# Side-chain replacements in a minibinder for a cAMP-binding domain

The target is an alphaproteobacterial cAMP-binding domain from CRP or a regulatory subunit of cAMP-dependent protein kinases.

Target sequence: MSVADFAALEPRLVRVELARSQALIFPGQPIGHCWFLEEGIASMVITSSEGHETEAAIIGREGMVDAATILGVDASPIRSVIQIPGYGYRLPAPVLSSRLEASADLRSMLNRYVYGLLEQTANTALANASFTVEERLCRWLLMCSDRVDGAEICLTHELLSVMLNVRRAGVTHAVNSLEAAGMVKTRRGAILITDRPAVMRRIHGSYVPLSSADPFPGPLQAK

Starting binder: MKELYKRLKELLDEQGKKYKNKPFKKQKKKLLKLARKLEKNDDDDDDDETDRIEDQFFQLISEMAEIYGNEELWELAQEIIKEMRK

Predicted starting complex, target first:
């Protein structure tokens, strides 16, 4: 974002620690804040009337929670929760909305981010319709890998079951298959990609890495 | 951590006077129950149960802080997160 936009927002930013499972956006609840992650991953989760959950998108340092505020929507049916812990900055939603009215540059930047989020969601829909569980797992691991600095992706098979919308047995089978092929290593609460080219080949290169497709430096980075 | 959970109970007891509705009372009871479970399991265990209790705790405390617009609860949650990361 521009120096002027950052100067307008900076006094209202509060640095926050972000714990796993911490909730940021609650379905139907008025949105009071937006969140800019510097480390960690937030998950956007949608829930059916029967209580089935699936992950619609993930957000790291390239974006913000929540796109609803950018688009002038006061409440979202989509829950946002911290998946991988880290830290970031909290901003009152009205402060962002007010700056968006005053700054065409900020509107343009954040609208491009919103479109990128739409593209991620569209590709997730394609993967859910056309990929095996193993392929969806590979895609998800690459998406997380591009959004974290460490080698380990902190999660459990139970959590993957929710994110991929498959039974835990199916997740366990897919993870074991990747580990047997030398593509990942597992331990309690974490998965490590050990052969990224092999993971990419499993999904036939259908994932476009963040660094090559959109060198977005993060919303809060000043020029 | 022991002192932070004590402060949590004191804060929720005081805030309960402001929010005389059933959802807050139920949420307070649940949150304090989770805190007590975390206090009792504050040893070297790499227990999956401890992780699950932590997840439920942070989900609920963040929900309460945001829904009730409670900056004191938000700040205390931040202190608890920082202490857990030590």
């Amino acid at each position: 974002m521009s120096v002027a936009d950052f100067a307008a927002l900076e006094p209202r930013l509060v640095r926050v620690e972000l714990a796993r499972s911490q909730a940021l956006i609650f379905p139907g609840q008025p949105i009071g804040h937006c969140w800019f992650l510097e480390e960690g991953i937030a998950s956007m989760v949608i829930t059916s009337s029967e209580g089935h959950e699936t992950e619609a998108a993930i957000i790291g340092r390239e974006g913000m929670v929540d796109a609803a505020t950018i688009l002038g929507v006061d409440a979202s049916p989509i829950r946002s929760v911290i998946q991988i812990p880290g830290y970031g900055y909290r901003l009152p939603a009205p402060v962002l909305s007010s700056r968006l009215e005053a700054s065409a540059d900020l509107r343009s930047m954040l609208n491009r981010y919103v479109y990128g989020l739409l593209e991620q969601t569209a590709n997730t829909a394609l993967a859910n319709a056309s990929f095996t569980v193993e392929e969806r797992l590979c895609r998800w691991l690459l998406m997380c890998s591009d959004r974290v600095d460490g080698a380990e992706i902190c999660l459990t098979h139970e959590l993957l079951s929710v994110m991929l919308n498959v039974r835990r047995a199916g997740v366990t089978h897919a993870v074991n298959s990747l580990e047997a092929a030398g593509m990942v290593k597992t331990r309690r609460g974490a998965i490590l990609i050990t052969d990224r080219p092999a993971v990419m080949r499993r999904i036939h290169g259908s994932y476009v890495p963040l660094s090559s497709a959109d060198p977005f430096p993060g919303p809060l980075q000043a020029k | 951590m022991k002192e932070l959970y004590k402060r949590l109970k004191e804060l929720l007891d005081e805030q309960g006077k402001k929010y005389k509705n059933k959802p807050f009372k139920k949420q307070k009871k649940k949150l304090l129950k989770l805190a007590r479970k975390l206090e009792k399991n504050d040893d070297d265990d790499d227990d999956d149960e401890t992780d699950r209790i932590e997840d439920q705790f942070f989900q609920l405390i963040s929900e309460m802080a945001e829904i009730y617009g409670n900056e004191e609860l938000w700040e205390l949650a931040q202190e608890i997160i920082k202490e857990m990361r030590k």

Every structure and effect described here is a computed prediction, not a measurement.

## Trial 1

The binder receives E to W at position 66 and E to I at position 71, and computed binding goes down sharply. Originally, E66 in helix 3 grazes target G32 and H33, while E71 in helix 4 forms a salt bridge with target R90. The variant cannot be placed reliably on the target. Added bulk or lost charge could be responsible, and the starting design remains the current lead.

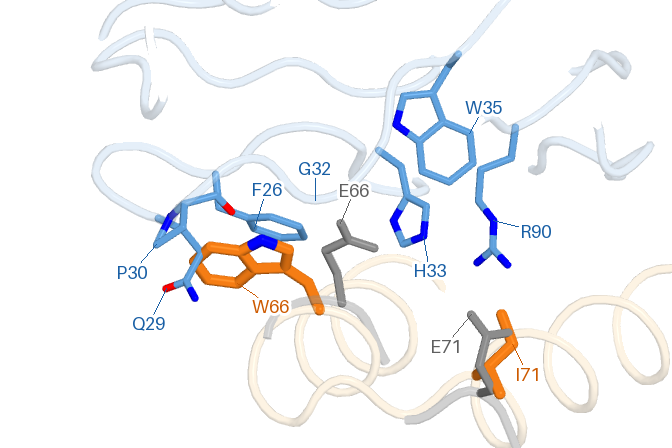
E to W at position 66 and E to I at position 71, overlaid on the earlier pose near target H33 and R90, with old side chains gray, new ones orange and target residues blue. In every panel, a dashed line is a polar contact in that particular model; the text goes by what most predictions agree on, which may be fewer bonds.

## Trial 2

Replacing D with Q at position 48 leaves predicted affinity about the same. Binder D48, in helix 3, has no consistent partner, and glutamine only brushes target R168. The position appears peripheral, and the replacement is not kept.

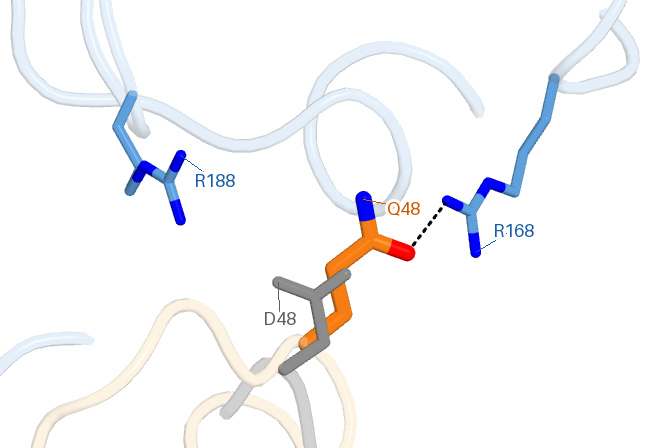
D to Q at position 48, with target R168 and R188.

## Trial 3

Together, Q to A at position 59 and K to V at position 82 are predicted to stabilize the complex. In helix 3, binder Q59 lightly touches target S21 and A23, and alanine retains only the touch on S21. In helix 4, K82 rests against target E17, which valine scarcely reaches. These thinner contacts do not explain the gain, and neither replacement can be credited alone. Both enter the current lead.

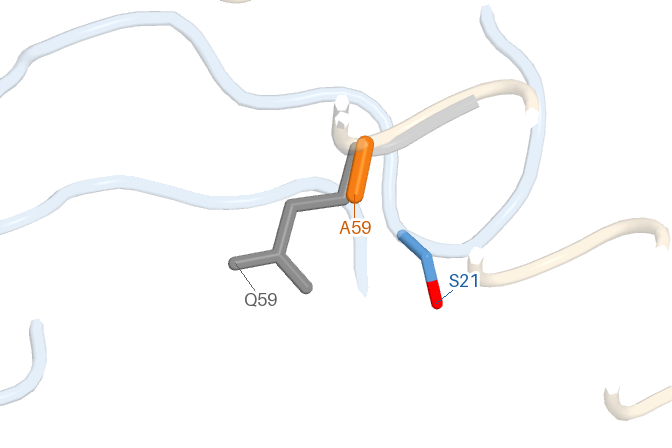
Q to A at position 59, beside target S21.

## Trial 4

This trial combines D to W at position 55, E to W at position 71 and Q to S at position 78, and the predicted effect is strongly negative. In the current lead, D55 pairs with target R20 and hydrogen-bonds to S21, and E71 pairs with target R90. Binder Q78 lies against target V16 and E17, hydrogen-bonding to the E17 backbone.

No dependable pose emerges for the variant. Tryptophan cannot form salt bridges and serine has much less reach than glutamine, so several causes are plausible. All three replacements are discarded.

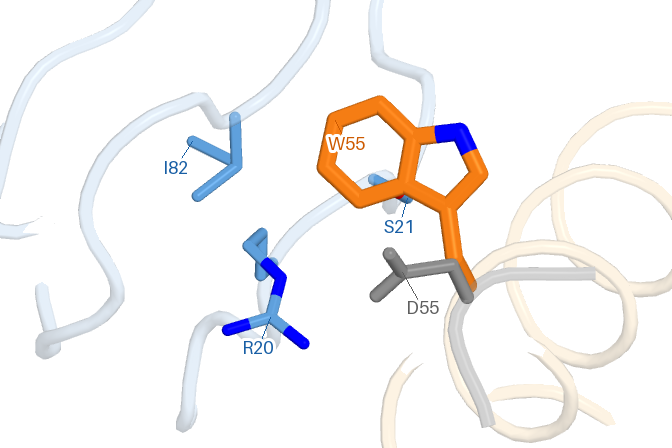
D to W at position 55, overlaid on the earlier pose near target R20 and S21.

## Trial 5

With R to K at position 85, computed binding is essentially unchanged. Near the end of helix 4, binder R85 forms a salt bridge with target E17 and hydrogen-bonds to the backbone of L18 and G86. Lysine preserves the E17 and G86 bonds but loses the one to L18, while binder V82 settles against E17. Keeping the positive charge may be enough here. The current lead retains arginine.

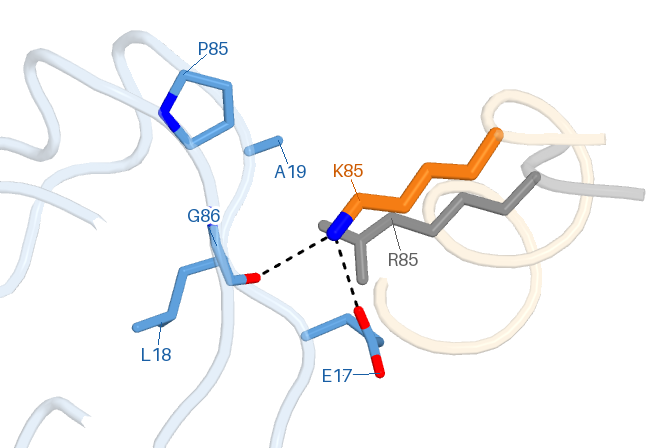
R to K at position 85, with target E17, L18 and G86.

## Trial 6

A single replacement, Q to M at position 78, is predicted to destabilize the complex severely. Binder Q78 combines packing on target V16 and E17 with a hydrogen bond to the E17 backbone, whereas the methionine variant has no reliable pose. Methionine is similar in length but lacks the amide, which suggests that the hydrogen bond matters. Glutamine stays.

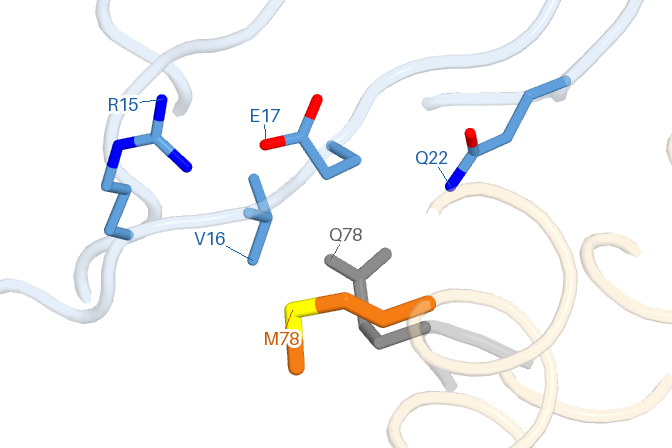
Q to M at position 78, near target V16 and E17.

## Trial 7

Predicted affinity increases with E to H at position 66. In the current lead, E66 contacts target F26 and hydrogen-bonds to H33. Histidine gives up that bond and lies against target F26 and Q29. Elsewhere, target R188 gains a salt bridge with binder D51, plus packing and a backbone hydrogen bond from binder D47.

A compact, polar ring may suit this partly aromatic surface, though the distant contacts could also contribute. H66 is carried forward.

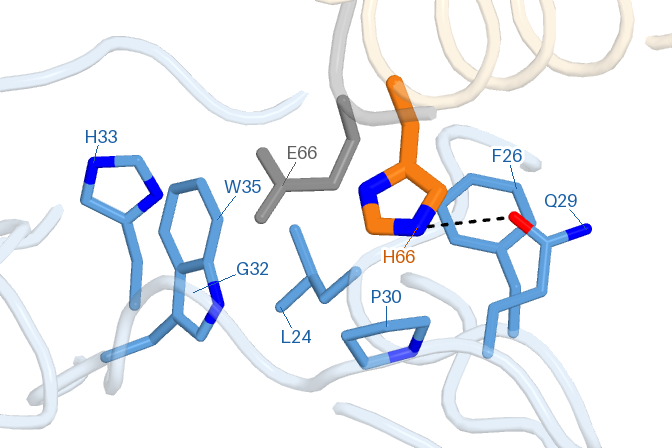
E to H at position 66, with target F26, Q29 and H33.

## Trial 8

The pairing of W to L at position 74 with R to L at position 85 is expected to hurt considerably. In helix 4, binder W74 spans target V16, Q22, W35 and R90, but leucine reaches only R90. L85 still touches target E17, without arginine's salt bridge or backbone hydrogen bonds. The bridge from binder E71 to target R90 also disappears. Lost aromatic surface and lost polar bonds may both matter, and neither replacement is kept.

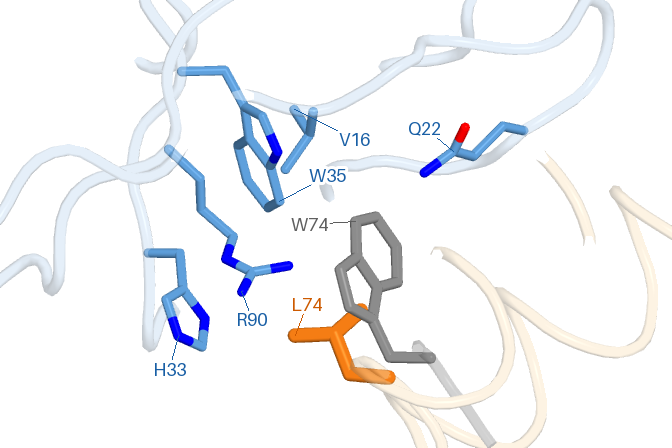
W to L at position 74, with target V16, Q22, W35 and R90.

## Trial 9

After D to E at position 47, S to V at position 62 and Q to N at position 78, predicted affinity decreases steeply. In the current lead, loop residue D47 engages target R188. Binder S62, in helix 3, fits against target Q22 and A23 and hydrogen-bonds to the A23 backbone.

The variant's placement is uncertain. Valine has no hydroxyl, and asparagine may be too short for Q78's bond to the target E17 backbone, but the effects cannot be separated. The current lead stands.

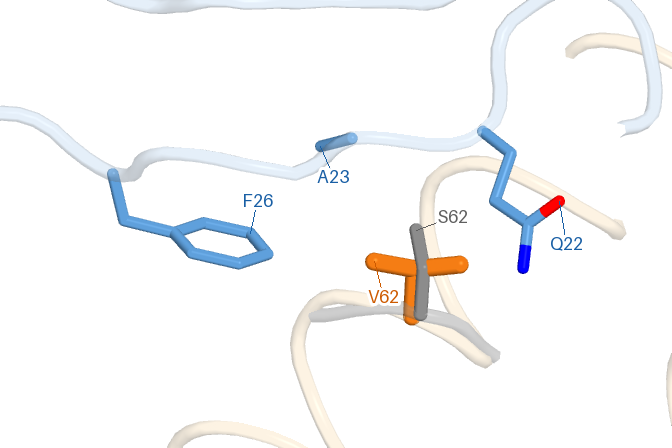
S to V at position 62, overlaid on the earlier pose near target Q22, A23 and F26.

## Trial 10

The predicted effect of I to M at position 67 with E to D at position 71 is neutral. Neither side chain at binder position 67, in helix 3, holds a lasting contact. The shorter D71 loses the salt bridge to target R90, so that bridge appears dispensable. Neither replacement is adopted.

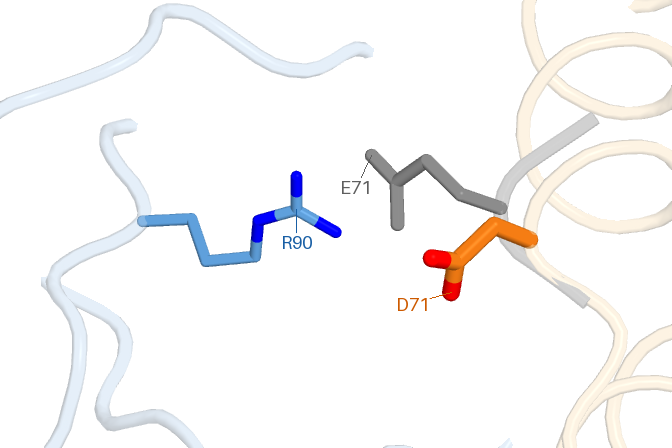
E to D at position 71, with target R90.

## Trial 11

On its own, I to M at position 67 makes no appreciable difference to computed binding. Again, neither side chain consistently meets the target, which probably explains the tolerance. The current lead keeps isoleucine.

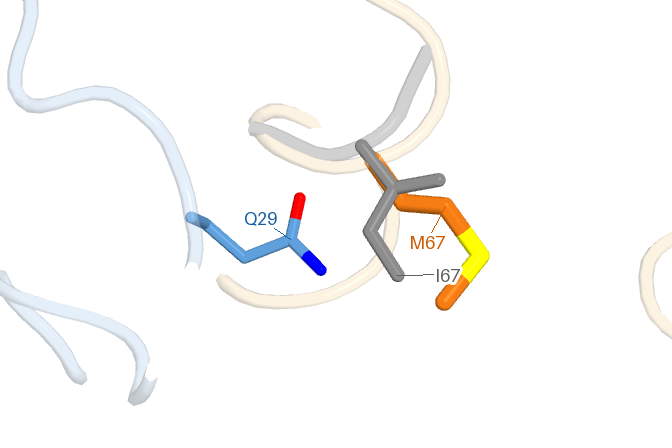
I to M at position 67, near target Q29.

## Trial 12

Making D to S at position 51, I to D at position 67 and I to L at position 81 is expected to hurt. Binder D51, in helix 3, forms salt bridges with target R20 and R188, while serine merely grazes R20. D67 brushes target Q29, and L81 in helix 4 adds target L18 to isoleucine's contacts with E17 and A19.

Binder D55 and A59 gain packing, but D47 loses its packing and backbone bond with target R188, and D55 its hydrogen bond to target S21. The polar losses may outweigh the added packing. The set is dropped.

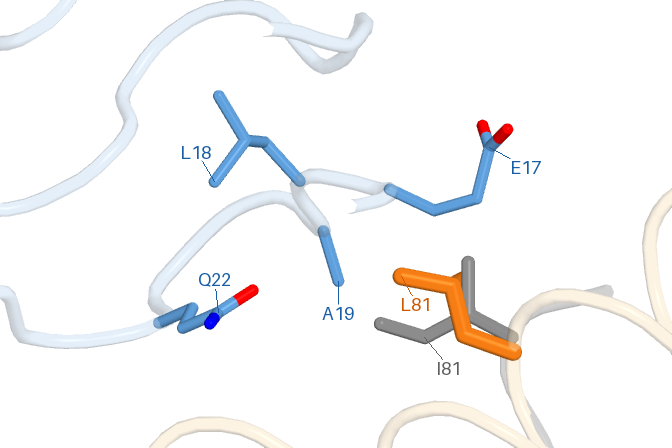
I to L at position 81, with target E17, L18 and A19.

## Trial 13

Computed binding goes far down with D to L at position 51, A to L at position 59 and S to P at position 62. The variant yields no trustworthy pose. L51 lacks the charge that pairs with target R20 and R188, and L59 adds bulk beside target S21. Proline removes the hydroxyl near the target A23 backbone and may distort helix 3. Any of these could contribute, and none is retained.

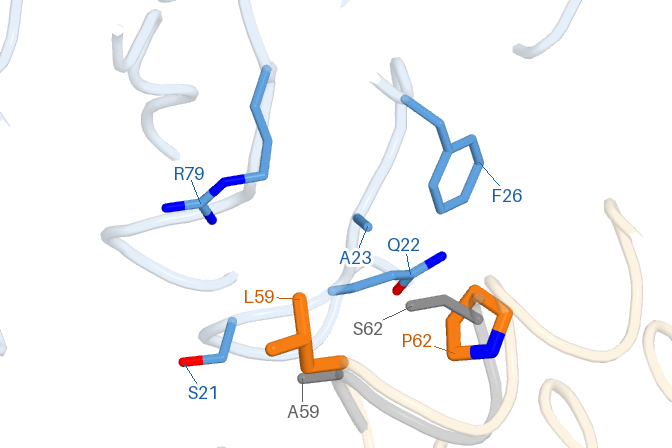
S to P at position 62 and A to L at position 59, overlaid on the earlier pose near target S21, Q22 and A23.

## Trial 14

The combination of K to T at position 20, K to L at position 37 and A to E at position 77 is expected to help. Binder positions 20, in a loop, and 37, in helix 2, have no regular target contact before or after. In helix 4, A77 also lacks a partner, but glutamate packs against target Q22 and hydrogen-bonds to it.

Binder H66 gains packing and a backbone hydrogen bond at target A23, and binder D46 bonds through its backbone to target R188. Meanwhile, the binder loses E71's bridge to R90, W74's contact with Q22 and D47's packing on R188. E77 is a plausible source of the gain, though it is not tested alone. All three replacements join the current lead.

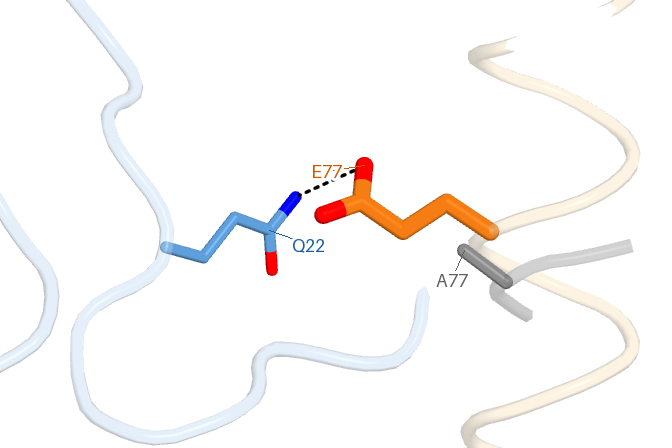
A to E at position 77, with target Q22.

## Trial 15

With L to I at position 11 and I to M at position 67, the predicted effect is negative. Binder position 11, in helix 1, makes no sustained target contact either way. I67 now sits against target F26 and Q29, which methionine only skims. A replacement tolerated earlier may become costly once its position joins the interface, although I11 could also affect the fold. Both are rejected.

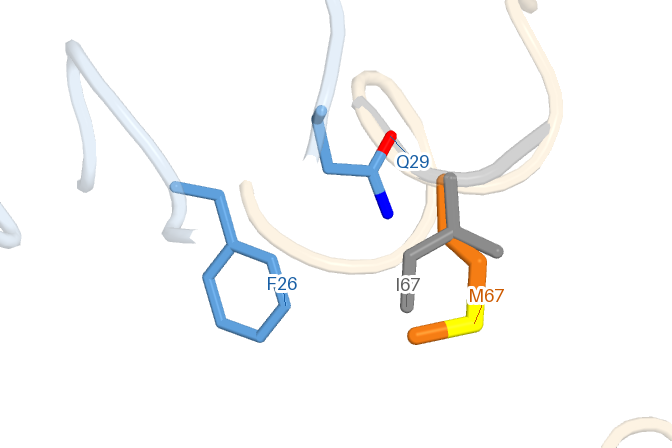
I to M at position 67, with target F26 and Q29.

## The resulting design

The best design comes from trial 14 and carries binder T20, L37, A59, H66, E77 and V82. Its interface is modelled with confidence, and its predicted binding is far better than the starting design's.

Final binder: MKELYKRLKELLDEQGKKYTNKPFKKQKKKLLKLARLLEKNDDDDDDDETDRIEDQFFALISEMAHIYGNEELWELEQEIIVEMRK

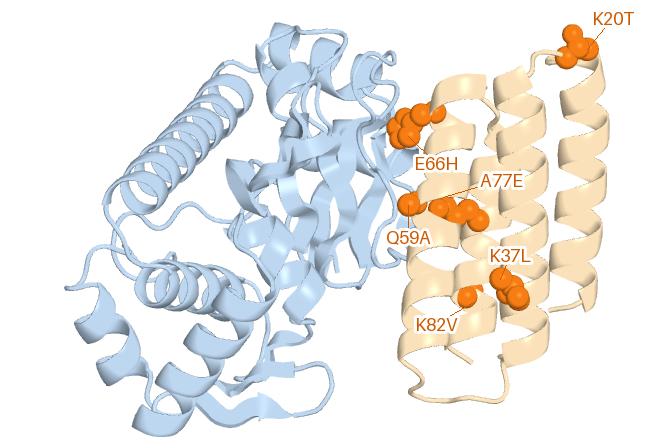
The final complex, with the target pale blue, the binder pale orange and side chains that differ from the start as orange spheres.

## What this target wants from a binder

The predictions favor helices 3 and 4 lying along target V16 to Q29, with polar side chains bonding to its backbone. The clearest single-replacement evidence supports glutamine at binder position 78, facing target E17, and histidine at 66, against F26 and Q29. Position 85 accepts arginine or lysine opposite target E17.

With less direct support, the predictions favor a small hydroxyl at binder position 62 for the target A23 backbone, glutamate at 77 for Q22, and acids at 51 and 55 near R20. Packing comes from binder F58 and I81 on target A19, and from E63 and I67 on F26. The binder loop around D46 reaches target R188, while the salt bridge to R90 seems optional.

The predictions argue against methionine at binder position 78. They also disfavor combinations that put hydrophobic residues in place of polar bonding partners, shrink W74 or introduce proline into helix 3.